# Designing a minibinder for a DUF6294 domain-containing protein

The target is a DUF6294 domain-containing protein from Pseudonocardiaceae.

Target sequence: MDPSVIMEAANASAKRLTGWTPWEFTWGLIRKGDCTMFEGAKWTLSPDGTATFDATVTSGEDDDAWVIWHVDLLDANRAILGSLATEHPVGGDWRKFVQNMPSSAERYRFRAWATFDTGLWDDIAHLKMHSSC

Starting minibinder sequence: SMADFFNELDELIELMLEDPSPEVEAYVERELDRLVRTRTPRQVRKAMRYLVDRYEPELDSPRDRRLLRRFLRLLERADRRARR

Every structure and binding outcome described here is a computational prediction, not a measurement.

## Glutamate 8 to aspartate

How does a mutant with glutamate 8 changed to aspartate compare with the starting design in predicted affinity? It outperforms it by a wide margin and becomes the best design so far.

Position 8, in the binder's first helix, makes no lasting contact with the target before or after. Elsewhere, binder Phe6 gains contact with target Ala65 and Cys133, while target Trp69 exchanges binder Asp53 for Tyr50 as a partner. The shorter side chain may act indirectly, but the contacts do not explain so large a gain.

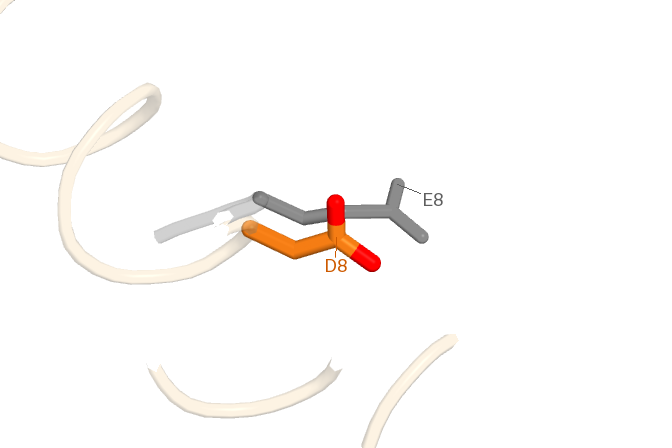
Glutamate 8 to aspartate, with the old side chain in gray and the new in orange; target residues, blue in these close-ups, are too distant to appear here. Only one of the repeated predictions is pictured each time, with dashes for its possible hydrogen bonds; the text follows the consensus of the predictions, so the two can differ.

## Arginine 54 to lysine, tyrosine 55 to phenylalanine and proline 57 to tyrosine

If arginine 54 became lysine, tyrosine 55 phenylalanine and proline 57 tyrosine, would binding suffer? No, it is predicted to improve, and all three substitutions are carried forward.

All lie in the binder's third helix. Lys54, like the arginine, rests against target Trp69 and forms a salt bridge with Asp93, close to the target's positive Lys96. Position 55 stays out of the interface. Where proline only grazed target Pro3, Tyr57 lies against target Trp69, His70 and His130 and hydrogen-bonds to Asp72. A ring with a hydroxyl plausibly suits this aromatic, polar patch, but no substitution can be credited alone.

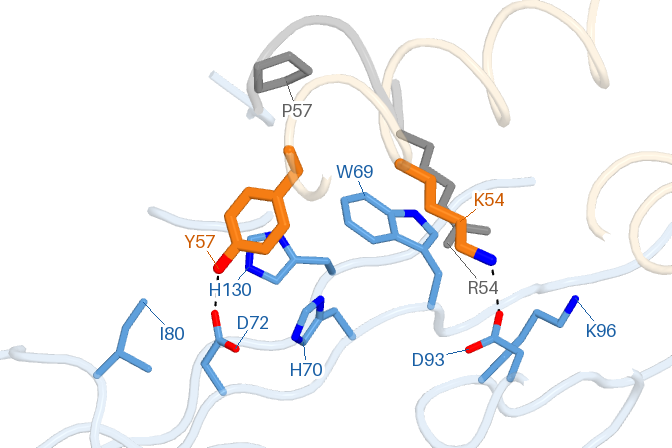
Arginine 54 to lysine and proline 57 to tyrosine, with target Trp69, His70, Asp72, Asp93, Lys96 and His130.

## Glutamate 14 to tyrosine

Is the glutamate 14 to tyrosine mutant better, worse or the same at binding, compared with the best design so far? Better, by prediction, so the tyrosine stays.

The glutamate, in the binder's first helix, had no persistent target partner. Tyrosine reaches just far enough to brush Gly91 and Asp93 in a target loop. The contact is light, so the benefit may also come from removing a negative charge near Asp93.

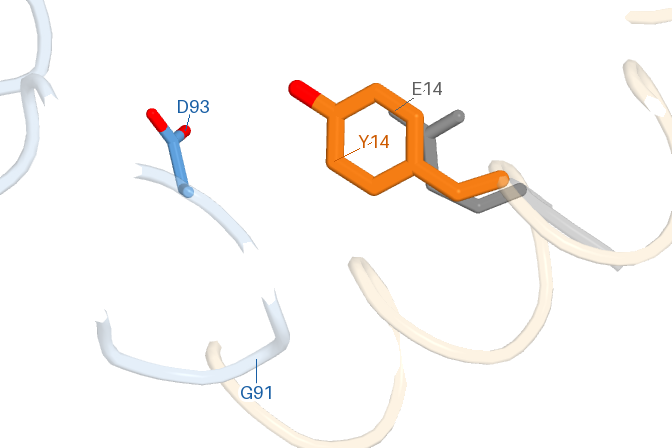
Glutamate 14 to tyrosine, with target Gly91 and Asp93.

## Aspartate 53 to glutamate

Does changing aspartate 53 to glutamate compromise recognition of the target? No, predicted recognition is essentially unaffected, and the best design so far keeps its aspartate.

From the binder's third helix, Asp53 only skims target Trp69 and Ser132. The longer glutamate hydrogen-bonds to Ser132 and meets target Met1, yet these contacts bring no clear advantage in this design.

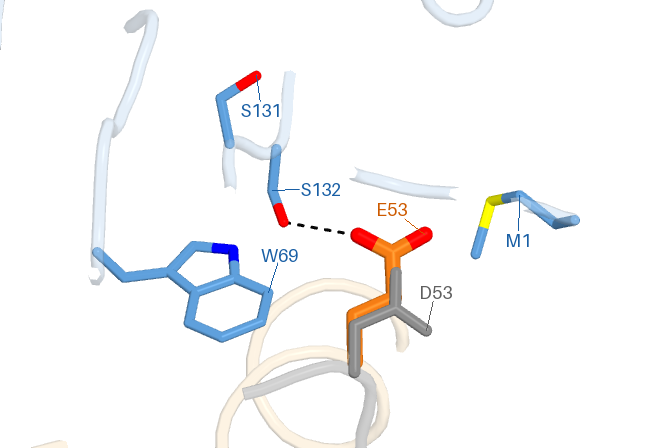
Aspartate 53 to glutamate, with target Met1, Trp69, Ser131 and Ser132.

## Phenylalanine 6 to leucine

Is binding gained or reduced when phenylalanine 6 becomes leucine? Gained, in the prediction, and the leucine is carried forward.

Phe6, in the binder's first helix, sat against target Ala65 and Val67. Leucine touches these and target Lys96 only lightly. Meanwhile binder Met2 gains contact with target Ala65 and binder Asn7 with target Gly91, although binder Lys46 loses target Cys133. A smaller hydrophobic side chain may let the helix settle more comfortably.

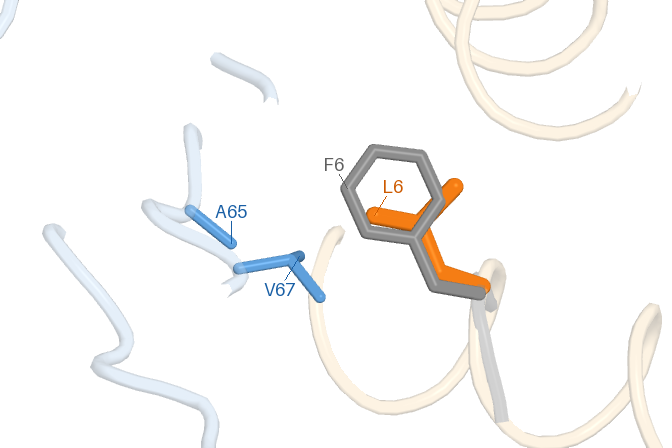
Phenylalanine 6 to leucine, with target Ala65 and Val67.

## Glutamate 11 to glutamine

How does the glutamate 11 to glutamine mutant compare with the best design so far? Its predicted affinity falls short, so the glutamate remains.

Both side chains lie against target Gly91 from the binder's first helix, so the local contact does not explain the drop. Elsewhere, binder Asn7 loses its contact with Gly91, and binder Tyr50 its hydrogen bond to target Lys96. Removing the charge may disturb the fit around this loop.

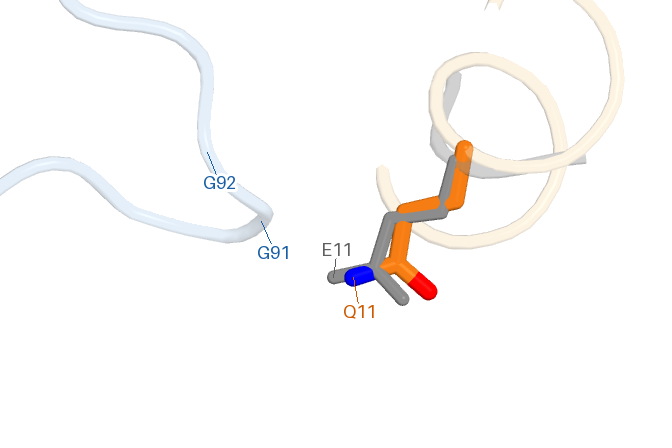
Glutamate 11 to glutamine, with target Gly91 and Gly92.

## Aspartate 53 to leucine

If aspartate 53 were replaced by leucine, would binding suffer? No, it is expected to hold steady, and the substitution is not adopted.

Like the aspartate, leucine makes only glancing contact with target Trp69 and Ser132, and it also grazes target Met1 and Asp2. Binder Glu58 gains a hydrogen bond to target His70. Tolerance of both acidic and hydrophobic side chains suggests that position 53 is loosely held.

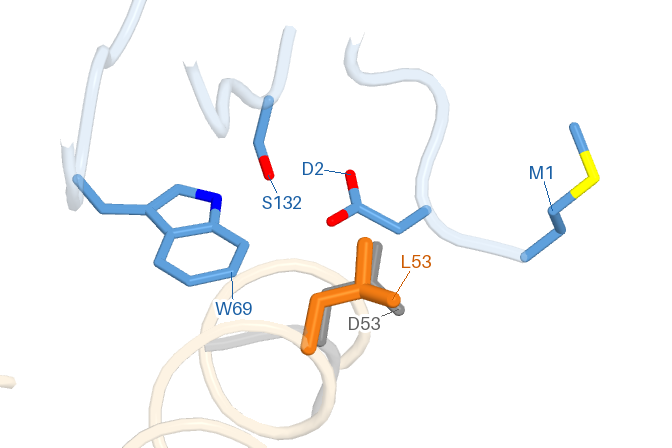
Aspartate 53 to leucine, with target Met1, Asp2, Trp69 and Ser132.

## Aspartate 10 to glycine

Is the aspartate 10 to glycine mutant a better, worse or equal binder next to the best design so far? Worse, according to the prediction, and it is set aside.

Asp10, in the binder's first helix, forms a salt bridge with target Lys96, despite lying near the target's negative Asp93. Glycine reaches neither, and binder Met2 also loses its hold on target Asp63 and Ala65. New hydrogen bonds from binder Arg49 and Tyr50 do not appear to compensate. The missing salt bridge is a likely cause, and glycine also tends to destabilize helices.

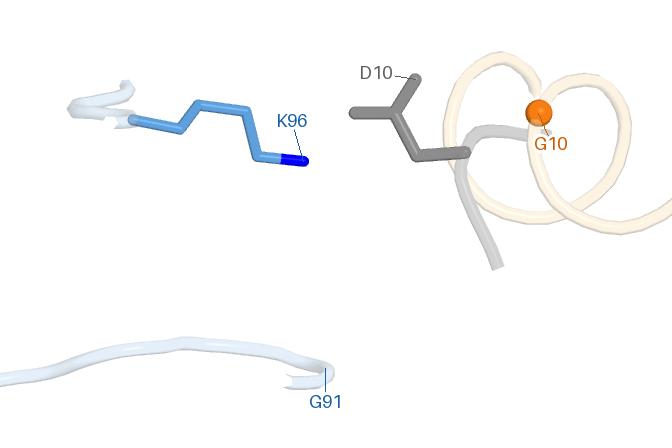
Aspartate 10 to glycine, with target Gly91 and Lys96.

## Arginine 42 to phenylalanine

Does changing arginine 42 to phenylalanine compromise recognition? Yes, predicted recognition is severely compromised, so the arginine stays.

From the binder's third helix, Arg42 forms salt bridges with Asp34 and Glu61 in the target's loops. Phenylalanine still leans on Glu61 but can pair with neither charge. Among other changes, binder Tyr14 loses a hydrogen bond it had by now formed with target Asp93. The acidic patch facing position 42 seems to need a positive charge more than bulk.

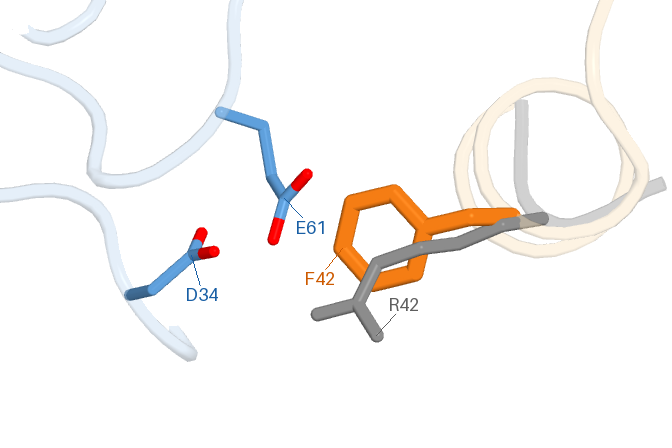
Arginine 42 to phenylalanine, with target Asp34 and Glu61.

## Alanine 3 to methionine

Is binding gained or reduced with alanine 3 changed to methionine? Sharply reduced, in the model, and the alanine is retained.

Ala3, near the start of the binder's first helix, fits against target Asn100. Methionine instead reaches Ala65, Val67 and Val98 on the target's strands. These look like suitable hydrophobic partners, but the binder moves on the target and its Met2 loses contact with target Asp63 and Ala65. There is probably too little room for a long side chain in the original arrangement.

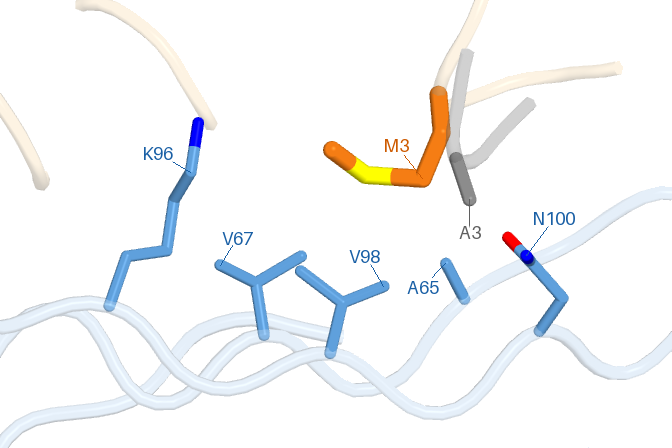
Alanine 3 to methionine, with target Ala65, Val67, Val98 and Asn100.

## Asparagine 7 to aspartate

How does the asparagine 7 to aspartate mutant compare with the best design so far? It falls far short in predicted affinity and is dropped.

Asn7, in the binder's first helix, nestles against target Val90 and Gly91 and hydrogen-bonds to Lys96. Aspartate turns that bond into a salt bridge but loses the other contacts. Binder Met2 and Ala3 also part from target Asp63 and Asn100, respectively. A charged group is costlier to pull out of water, which may make the neutral amide a better fit beside Val90.

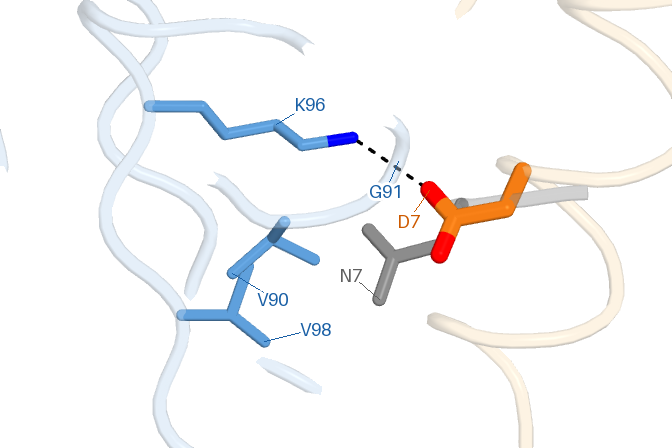
Asparagine 7 to aspartate, with target Val90, Gly91, Lys96 and Val98.

## Lysine 54 to leucine

If lysine 54 became leucine, would binding suffer? Yes, it is predicted to suffer greatly, so the lysine is kept.

Leucine preserves the contact with target Trp69 but gives up the salt bridge to Asp93. Binder Tyr14 also loses its hydrogen bond to Asp93, and binder Asn7 its contact with target Gly91. Escaping the like charge of target Lys96 seems a poor trade for losing this attachment to the loop.

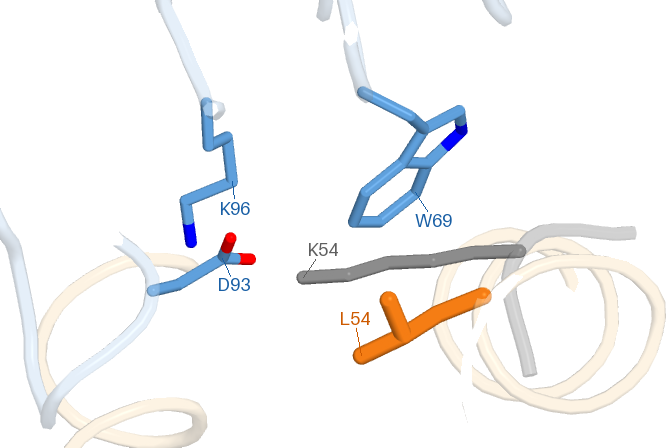
Lysine 54 to leucine, with target Trp69, Asp93 and Lys96.

## Glutamine 43 to lysine

Is the glutamine 43 to lysine mutant better, worse or the same for binding, against the best design so far? Much worse, by prediction, and the glutamine remains.

Gln43, in the binder's third helix, hydrogen-bonds to the backbone of target Asp63. Lysine keeps that bond, adds another to the backbone of target Asp62 and forms a salt bridge with Glu61. These local gains do not explain the result. However, binder Met2, Ala3 and Asn7 lose contact with target Asp63, Asn100 and Gly91, respectively, so accommodating the lysine may unseat the first helix.

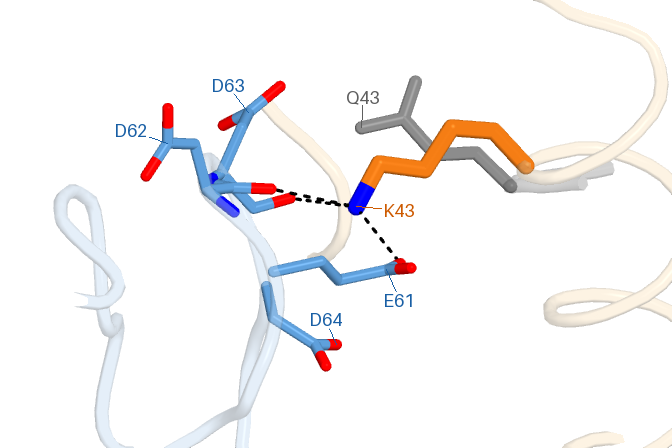
Glutamine 43 to lysine, with target Glu61, Asp62, Asp63 and Asp64.

## Aspartate 10 to lysine

Does changing aspartate 10 to lysine compromise recognition? Yes, modelled recognition is badly compromised, and the aspartate stays.

The salt bridge with target Lys96 gives way to a pair of neighboring positive charges, with no new bridge to target Asp93. Binder Met2, Ala3 and Asn7 again lose contacts. The drop is larger than with glycine, consistent with adding a repulsion on top of removing an attraction.

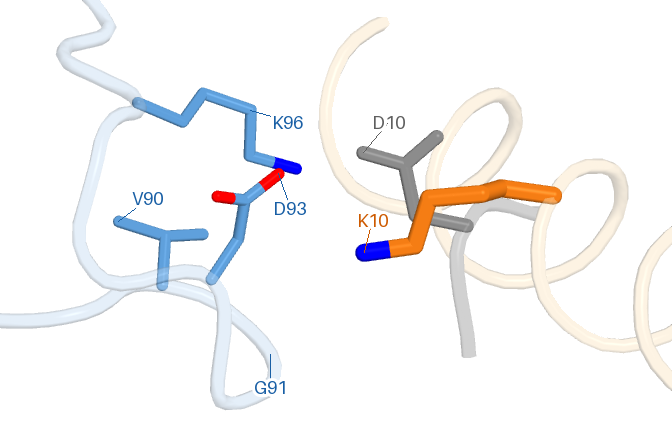
Aspartate 10 to lysine, with target Val90, Gly91, Asp93 and Lys96.

## Lysine 54 to asparagine

Is binding gained or reduced when lysine 54 becomes asparagine? Greatly reduced, the prediction says, so the lysine again remains.

Asparagine still touches target Trp69 but forms no salt bridge with Asp93. As with leucine, binder Asn7 loses target Gly91 and binder Tyr14 loses its bond to Asp93. Since polar and hydrophobic replacements both fare poorly, the long, positively charged side chain is probably what matters.

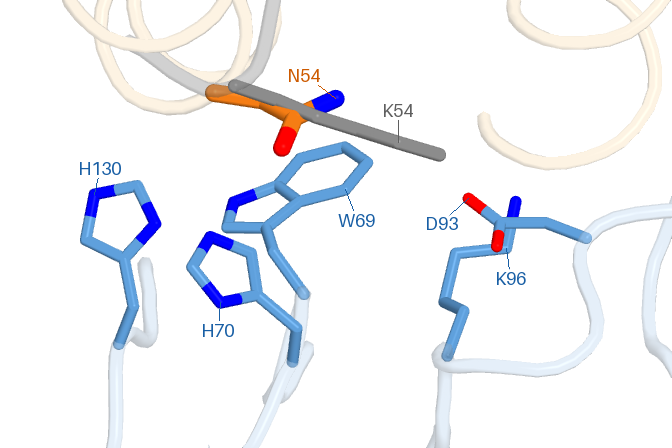
Lysine 54 to asparagine, with target Trp69, His70, Asp93, Lys96 and His130.

## Aspartate 53 to glutamate, with leucine at position 6

How does aspartate 53 to glutamate compare with the best design so far, now that the binder carries Leu6? The mutant outperforms it in predicted affinity, and the glutamate is adopted.

Glu53 again replaces the aspartate's faint contacts with a hydrogen bond to target Ser132. This time binder Arg49 also bonds to the backbone of target Cys133, while binder Glu58 loses a salt bridge with target Arg95. Only position 6 differs from the earlier attempt, so the benefit may depend on context. The Ser132 bond formed both times and cannot alone explain it.

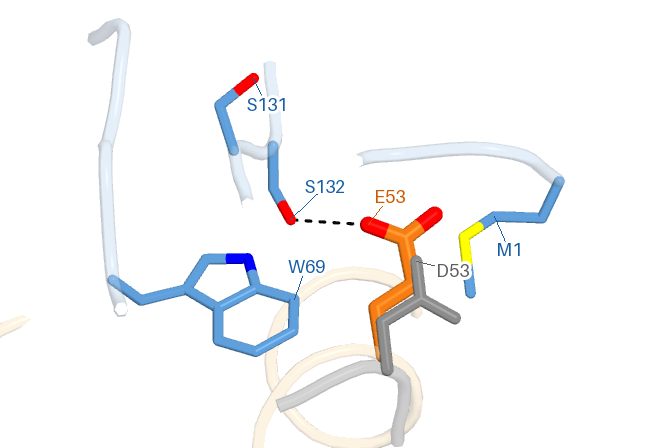
Aspartate 53 to glutamate in the Leu6 binder, with target Met1, Trp69, Ser131 and Ser132.

## What this target wants from a binder

That last mutant is the best design overall, predicted to bind far better than the start through a confidently modelled interface. It carries Leu6, Asp8, Tyr14, Glu53, Lys54, Phe55 and Tyr57.

Final sequence: SMADFLNDLDELIYLMLEDPSPEVEAYVERELDRLVRTRTPRQVRKAMRYLVEKFEYELDSPRDRRLLRRFLRLLERADRRARR

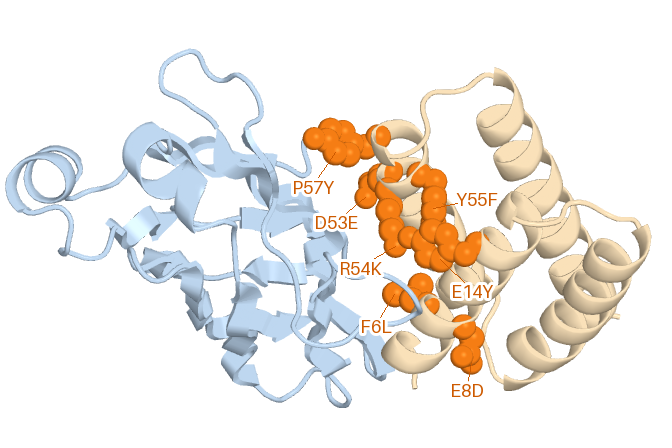
The final complex, with the target in pale blue, the binder in pale orange and side chains that differ from the start as orange spheres.

On the binder's first helix, the predictions favor a small residue at position 3 against target Asn100, leucine over phenylalanine at 6, and a neutral amide at 7 beside target Val90, Gly91 and Lys96. They favor an acid at 10 to pair with Lys96, and glutamate at 11 and tyrosine at 14 along the target loop from Gly91 to Asp93. Aspartate is preferred at 8, for reasons the contacts leave open.

On the third helix, they favor positive side chains at 42, facing target Asp34 and Glu61, and at 54, facing Asp93. Glutamine is preferred to lysine at 43. Tyr57 appears well suited to the patch around target Trp69, though it was never tested alone. Position 53 is tolerant, with glutamate favored in the final context. Binder Met2, Arg39, Lys46 and Tyr50 also carry the modelled interface but were never varied.

The predictions argue against bulk at position 3, added charge at 7 or 43, and removing or reversing the charge at 10, as well as neutralizing 11, 42 or 54. A new salt bridge or hydrophobic contact offers little promise here if it comes at the expense of the first helix's fit against the target.